Designing a minibinder against a Geobacteraceae endopeptidase

The binder covers a mostly helical surface on an endopeptidase from Geobacteraceae, where a strip of nonpolar side chains runs between positively charged arginines and a lysine.

Target sequence: MAQLKGRKQELLDLDSLMSIPAGRRFLWRLLTQSGVFRSSFSTDPLVMAMNEGQRNVGLRVVGAIMAACPEKYIAMMRLGKGPGDQEDEDARHMA

Starting binder, 82 residues: SEKKREILRKARRQGAFVYRQVEEHGIDLPEEELKEVIHAYVYELVEEAGDELDEEEVEELFEEVDEMFDEVIEEVREELAA

Backbone model:
């Protein structure tokens, strides 16, 4: 079993950030701006290289969240992308 | 190897979990982007495994993850449609 003490602390810190609404909003914005949730292509080589670099940083964060707190990843996605056809929350709070 | 099989099992569990949640909550996350999420998770596990996997095993792992992902998507879709 690999012991990556700095990495384990990083995952714990990430879990803590994901537990805070401001942390989830910040990470959502960062991930959205990185392009991990959209497939984008550019015929401009400089733009494409920048997009690839941004996506790689975003994907590392996604992988860390999935390793640290996958359920909070879903919670973040619901806040950022989720309200298209949410039925259960509306039924509870309609009255 | 056993580490590769362990990672694949974890990826399958996480893929099913995430896809089910995405479908149940109506999250706008296309399958291609969901696959990238699972790839990112597998990459994290490969980094954690260090040299327990050589480069050839890592390449095979990602190919197997892609095949597993397609199977999981179909399985969850059938469960949710039932």
């Amino acid at each position: 079993m690999a012991q990556l003490k700095g990495r384990k602390q990083e995952l714990l810190d990430l879990d803590s950030l994901m537990s805070i609404p401001a942390g989830r909003r910040f990470l959502w914005r960062l991930l959205t701006q990185s392009g991990v949730f959209r497939s984008s292509f550019s015929t401009d080589p400089l733009v494409m290289a920048m997009n690839e670099g941004q996506r790689n940083v975003g994907l590392r964060v996604v992988g860390a969240i999935m390793a640290a707190c996958p359920e909070k990843y879903i919670a973040m996605m619901r806040l950022g992308k989720g309200p298209g056809d949410q039925e259960d929350e509306d039924a509870r709070h309609m009255a | 190897s056993e580490k590769k099989r362990e990672i694949l099992r974890k990826a399958r569990r996480q893929g099913a979990f995430v896809y089910r949640q995405v479908e149940e909550h109506g999250i706008d996350l296309p399958e291609e982007e969901l696959k990238e999420v699972i790839h990112a998770y597998v990459y994290e596990l490969v980094e954690e495994a260090g040299d327990e996997l050589d480069e050839e095993e890592v390449e095979e792992l990602f190919e197997e993850v892609d095949e597993m992902f397609d199977e999981v998507i179909e399985e969850v879709r059938e469960e949710l449609a039932a």

The binder's first helix lies over the target's P70 and I74, a loop passes the target's M77 and K81, and the second helix crosses the target's L59, V62 and M66. All structures and effects on binding described here come from computation, with no experimental measurement behind them. Each trial makes substitutions in the binder and is compared with the current lead, the best design up to that point.

Trial 1. L29W/E36R/E47Q alters the starting design. Loop residue L29 rests on the target's M77; in the second helix, E36 forms a salt bridge with the target's R55 and E47 has no steady contact. The modelled interface deteriorates sharply, leaving no reliable pose. An arginine facing R55 would plausibly turn attraction into repulsion, though the bulky tryptophan could also contribute.

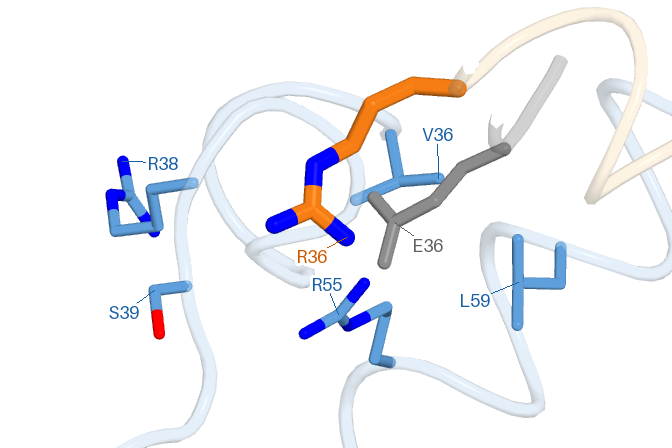
E36R near the target's R38, R55 and L59, with the old side chain gray, the new one orange and target residues blue. Only one of the repeated predictions is pictured each time, with dashes for its possible hydrogen bonds; the description keeps to bonds found in a majority of the models.

Trial 2. V37I enlarges a second-helix residue that sits against the target's V62, M66 and Y73. The modelled interface is essentially unchanged, and the starting design stays. Isoleucine keeps the same partners, so the patch seems to accept an extra carbon without rewarding it. Elsewhere, the binder's D28 loses its backbone hydrogen bond to the target's K81.

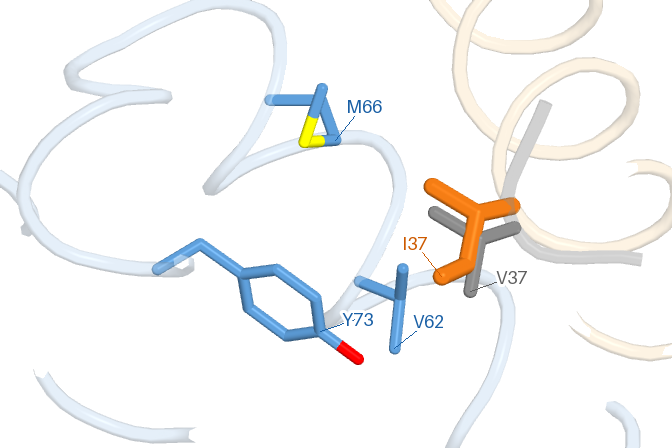
V37I with the target's V62, M66 and Y73.

Trial 3. Q14V/F17L/E36Q reaches both helices. In the first, Q14 touches the target's M66 and P70 and hydrogen-bonds to the M66 backbone, while F17 covers the target's P70, E71 and I74. E36 pairs with the target's R55. The modelled interface deteriorates badly, and the binder cannot be placed with confidence. Smaller side chains and a lost charge may each cost something.

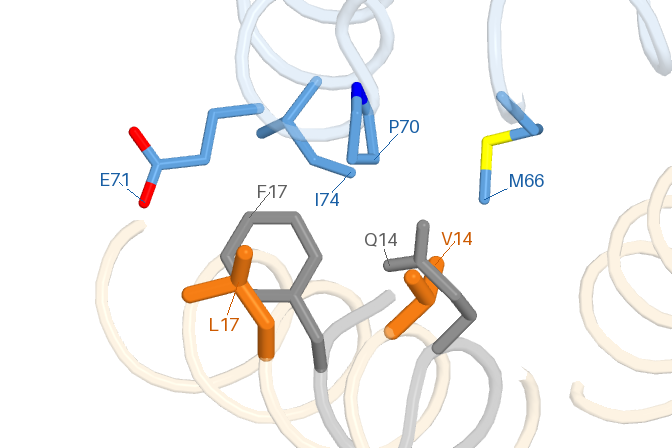
Q14V and F17L beside the target's M66, P70, E71 and I74.

Trial 4. F17Y/L29F/E44K changes the ring over the target's P70, the leucine on its M77, and a second-helix glutamate that pairs with its R7 and lies against its G63. A large deterioration of the modelled interface follows, with no dependable pose. Lysine facing R7 is a likely cause, but the new aromatic residues cannot be cleared.

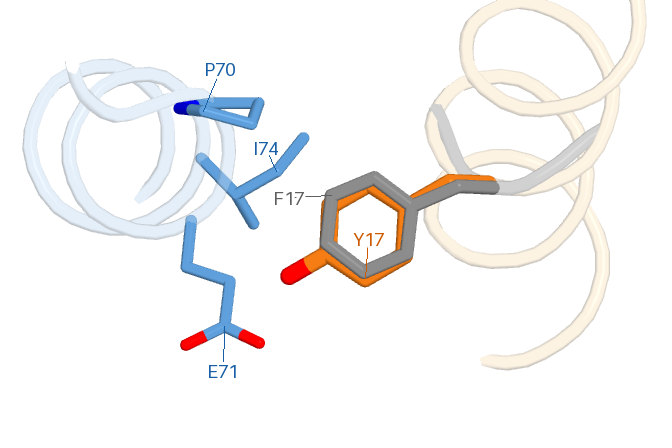
F17Y, laid onto the earlier design's pose, with the target's P70, E71 and I74.

Trial 5. In H25L/L29F/Y41F, the first-helix histidine being replaced touches and hydrogen-bonds to the target's R78. L29 meets the target's M77, and Y41, in the second helix, meets its M66 and A67. The modelled interface deteriorates, and the binder shifts to another pose. Now L25 contacts the target's L30, S34, Q54 and V57, F29 its F26 and R29, and F41 its I20. Losing the polar partner for R78 may help unseat the original arrangement.

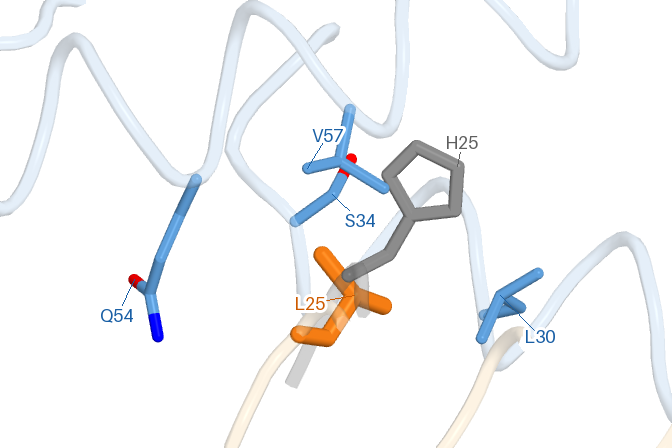
H25L, with the old binder laid onto the new pose, among the target's L30, S34, Q54 and V57.

Trial 6. Q21E/H25I/A49D replaces a first-helix glutamine lying on the target's I74, the histidine bonded to its R78, and a second-helix alanine with no lasting contact. The modelled interface deteriorates severely, and no trustworthy pose emerges. Like leucine, isoleucine offers R78 no side-chain hydrogen bond, although the added negative charges could matter too.

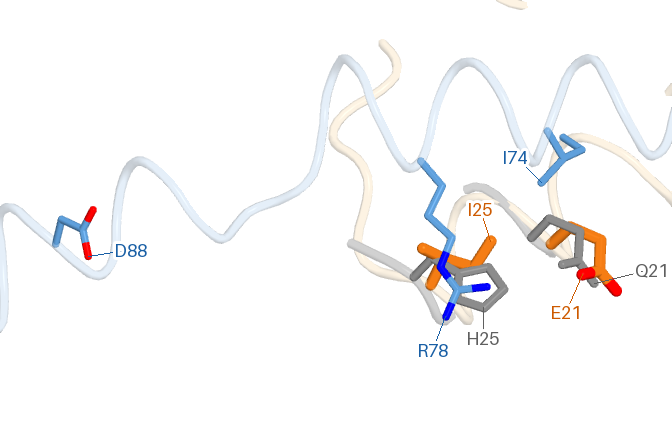
H25I and Q21E near the target's I74, R78 and D88.

Trial 7. I27V/V37A trims the loop isoleucine that touches the target's M77, R78 and K81, and the valine on its V62, M66 and Y73. Here the modelled interface deteriorates and the pose changes. V27 ends up on the target's M66 and P70, and A37 on its I74 and M77. The smaller side chains probably fill the original sites too poorly to hold the binder there.

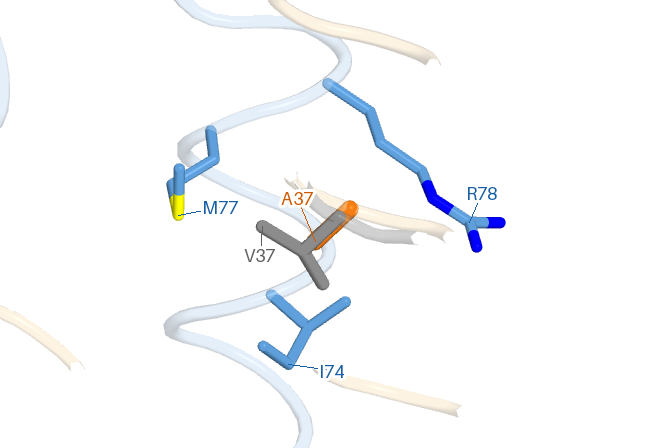
V37A, with the old binder laid onto the new pose, beside the target's I74, M77 and R78.

Trial 8. G26D/E33Y/E36W changes a loop glycine with no steady contact and two second-helix glutamates. E33 touches the target's F37, hydrogen-bonds to its R38 backbone and pairs with its K81; E36 pairs with its R55. The modelled interface deteriorates greatly, and the binder's placement becomes uncertain. Aromatic rings cannot replace the salt bridges, and losing glycine may also strain the loop.

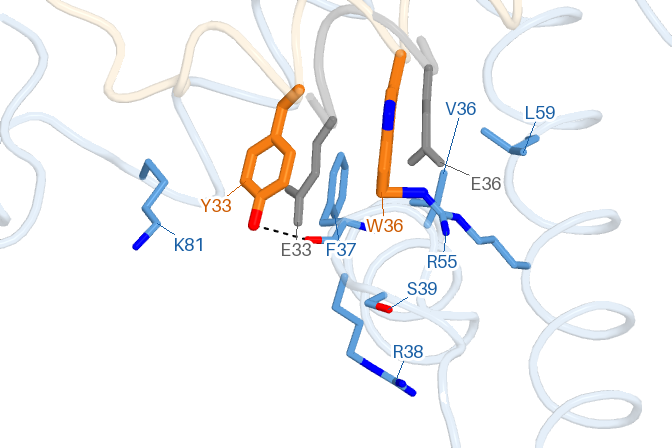
E33Y and E36W with the target's F37, R38, R55 and K81.

Trial 9. H25E/E36D replaces the histidine bonded to the target's R78 and shortens the acid paired with its R55. The modelled interface improves, making this the current lead. E25 forms a salt bridge with R78, and D36 retains the one with R55. The new charge pair is the likelier explanation, though neither substitution is tested alone.

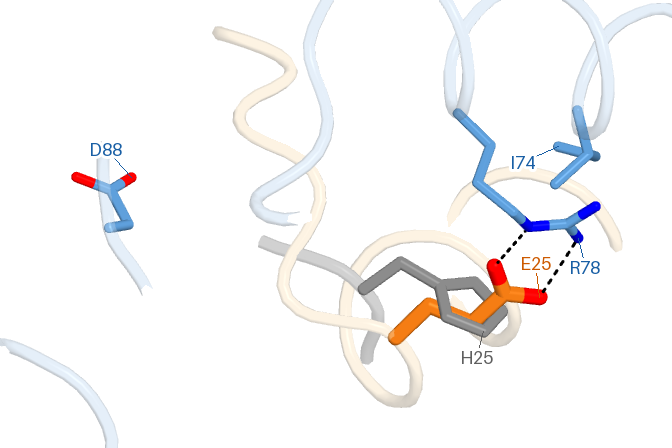
H25E with the target's I74, R78 and D88.

Trial 10. A40E acts on a second-helix alanine nestled against the target's L59 and V62. With this single substitution, the modelled interface deteriorates sharply. E40 touches only L59. The binder's V18 gains contact with the target's Y73, but its V37 loses that contact, its I27 leaves the target's R78, and its E33 no longer pairs with the target's K81. A longer, charged side chain seems to fit this close nonpolar spot poorly, disturbing the surrounding interface.

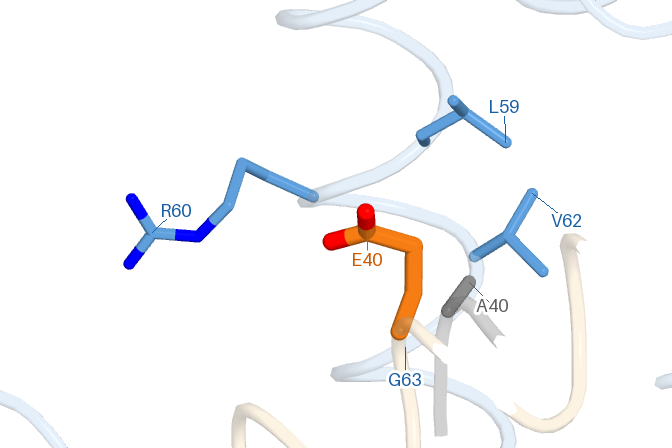
A40E beside the target's L59, R60, V62 and G63.

Trial 11. F17W puts a larger ring where phenylalanine covers the target's P70, E71 and I74. The modelled interface holds steady, so the current lead keeps F17. Tryptophan touches the same residues, suggesting that there is room for it but little more to gain.

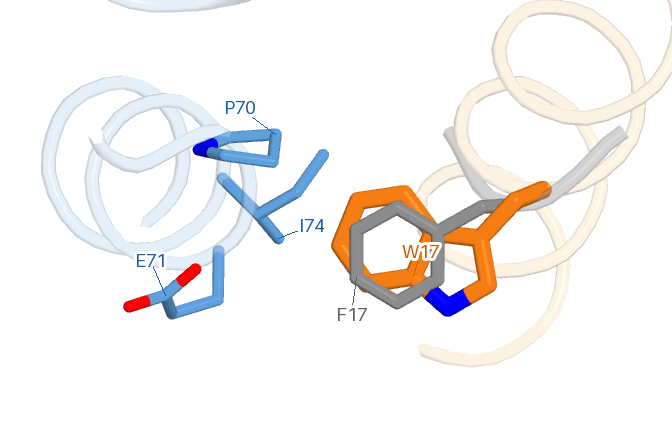
F17W over the target's P70, E71 and I74.

Trial 12. L29M exchanges the loop leucine on the target's M77 for methionine. This improves the modelled interface, and the substitution joins the current lead. M77 is still the only partner, so the contacts do not explain the gain. Perhaps the flexible, unbranched side chain settles against it more comfortably.

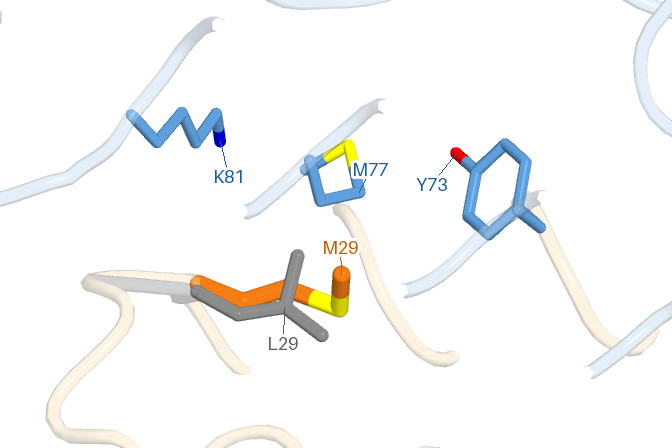
L29M near the target's Y73, M77 and K81.

Trial 13. Q21K/E25D/D36A alters the glutamine on the target's I74 and the acids paired with its R78 and R55. The modelled interface deteriorates. K21 still touches I74 and D25 still pairs with R78, but A36 only grazes the target's R55 and L59. The missing salt bridge to R55 is the most apparent cause.

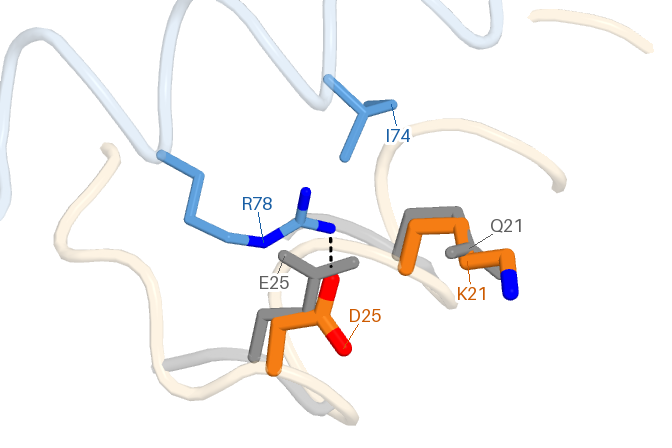
E25D and Q21K with the target's I74 and R78.

Trial 14. F17L/D28E/E44R changes the ring on the target's P70, E71 and I74, the loop residue whose backbone bonds to its K81, and the acid paired with its R7. The result is a major deterioration of the modelled interface. E28 keeps the backbone bond, but L17 reaches only P70, and the binder's Q14 stops packing against the target's M66. R44 leaves R7 to pair with the target's E10 and touch its A64. That new pair apparently cannot offset the lost packing and the original salt bridge.

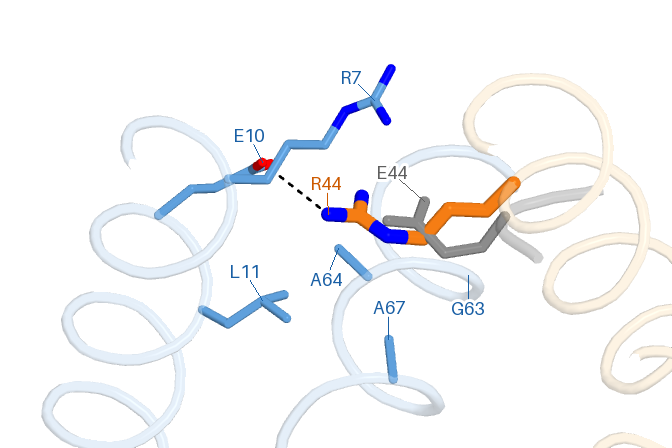
E44R among the target's R7, E10, G63 and A64.

Trial 15. V18T introduces a hydroxyl where a first-helix valine meets the target's M66 and I74. Little changes in the modelled interface overall, and the current lead stands. T18 hardly reaches either residue, and the binder's F17 loses contact with I74, so these particular contacts seem to contribute little.

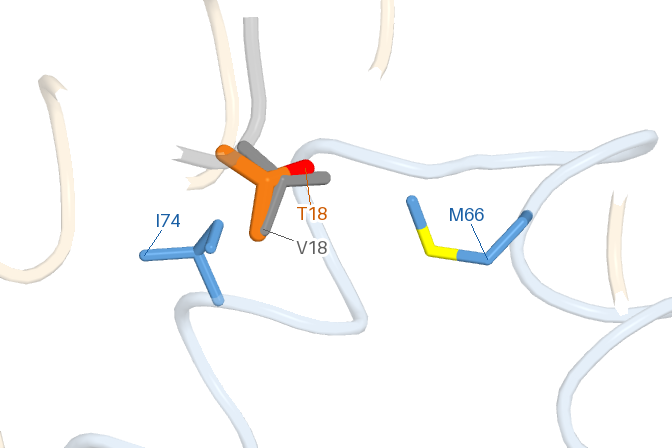
V18T beside the target's M66 and I74.

Trial 16. V37I returns, now in a binder carrying H25E/L29M/E36D, where valine still sits on the target's V62, M66 and Y73. The modelled interface neither improves nor deteriorates appreciably, and valine stays. The partners are unchanged, again suggesting that either side chain fills the site adequately.

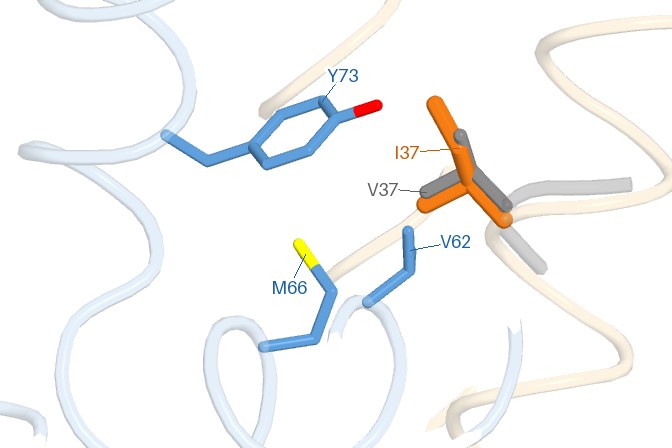
V37I against the target's V62, M66 and Y73.

Trial 17. Q14M/L34F/E48Q replaces the glutamine that touches the target's M66 and P70 and bonds to the M66 backbone, along with two second-helix residues lacking steady contacts. The modelled interface improves, and all three enter the current lead. M14 lies on M66 and P70 without the hydrogen bond, F34 makes no steady contact, and Q48 brushes the target's L4, L11 and A67. The binder's E44 gains the target's A64, while its V18 loses M66. Methionine may suit this nonpolar patch better, but the credit cannot be divided among the substitutions.

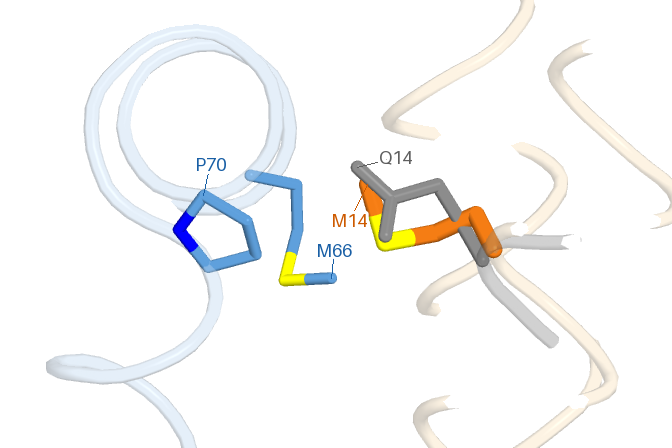
Q14M with the target's M66 and P70.

Trial 18. Q21K/E31L changes the glutamine on the target's I74 and a second-helix glutamate with no stable contact. The modelled interface stays about level, and neither substitution is kept. K21 still touches I74, presumably through its carbon chain, and L31 finds no steady partner. This tolerance suggests that Q21K is not the main problem in trial 13.

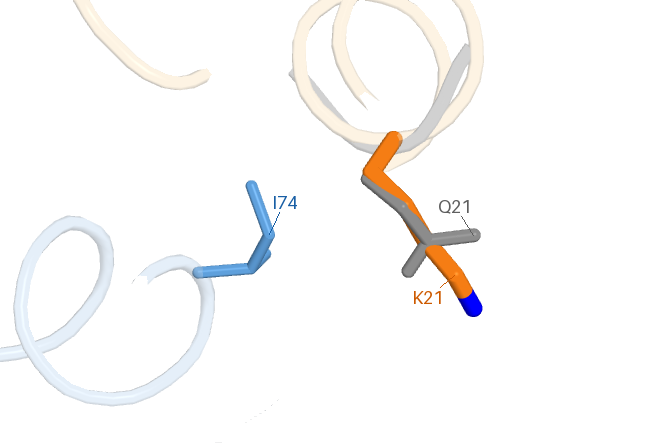
Q21K beside the target's I74.

The best design comes from trial 17 and carries Q14M/H25E/L29M/L34F/E36D/E48Q. Its modelled interface is confidently predicted and greatly improved over the start.

Final sequence: SEKKREILRKARRMGAFVYRQVEEEGIDMPEEEFKDVIHAYVYELVEQAGDELDEEEVEELFEEVDEMFDEVIEEVREELAA

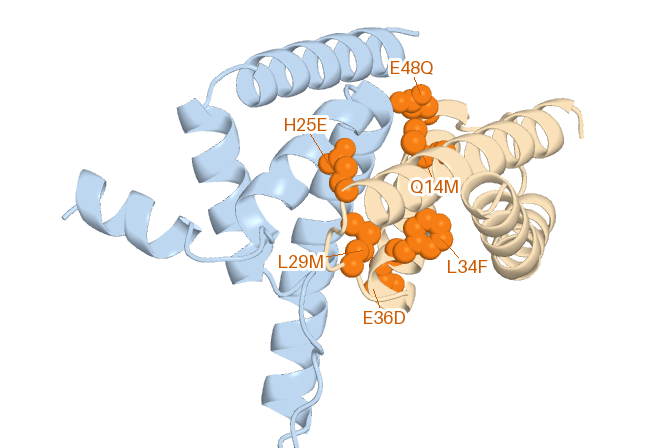
The final complex, with the target pale blue, the binder pale orange and side chains that differ from the start as orange spheres.

The predictions favor a binder with a nonpolar center and acidic edges. In the center, they favor methionine at binder position 29 against the target's M77, valine or isoleucine at 37 against its V62, M66 and Y73, and phenylalanine or tryptophan at 17 over its P70. Position 40 seems to need a small, uncharged side chain such as alanine against the target's L59 and V62. The binder's M14, I27 and Y41 complete this packing, although none is tested alone, while positions 18 and 21 tolerate the replacements tried.

At the edges, the favored design pairs the binder's E25 with the target's R78, E33 with K81, D36 with R55, and E44 with R7. Variants that remove or reverse these acidic charges all fare worse in the models, though always with other substitutions present. The predictions likewise argue against a nonpolar side chain at binder position 25, shrinking positions 27 and 37 together, and combinations containing leucine at 17 or an aromatic ring at 29. The clearest single substitution to avoid is glutamate at position 40.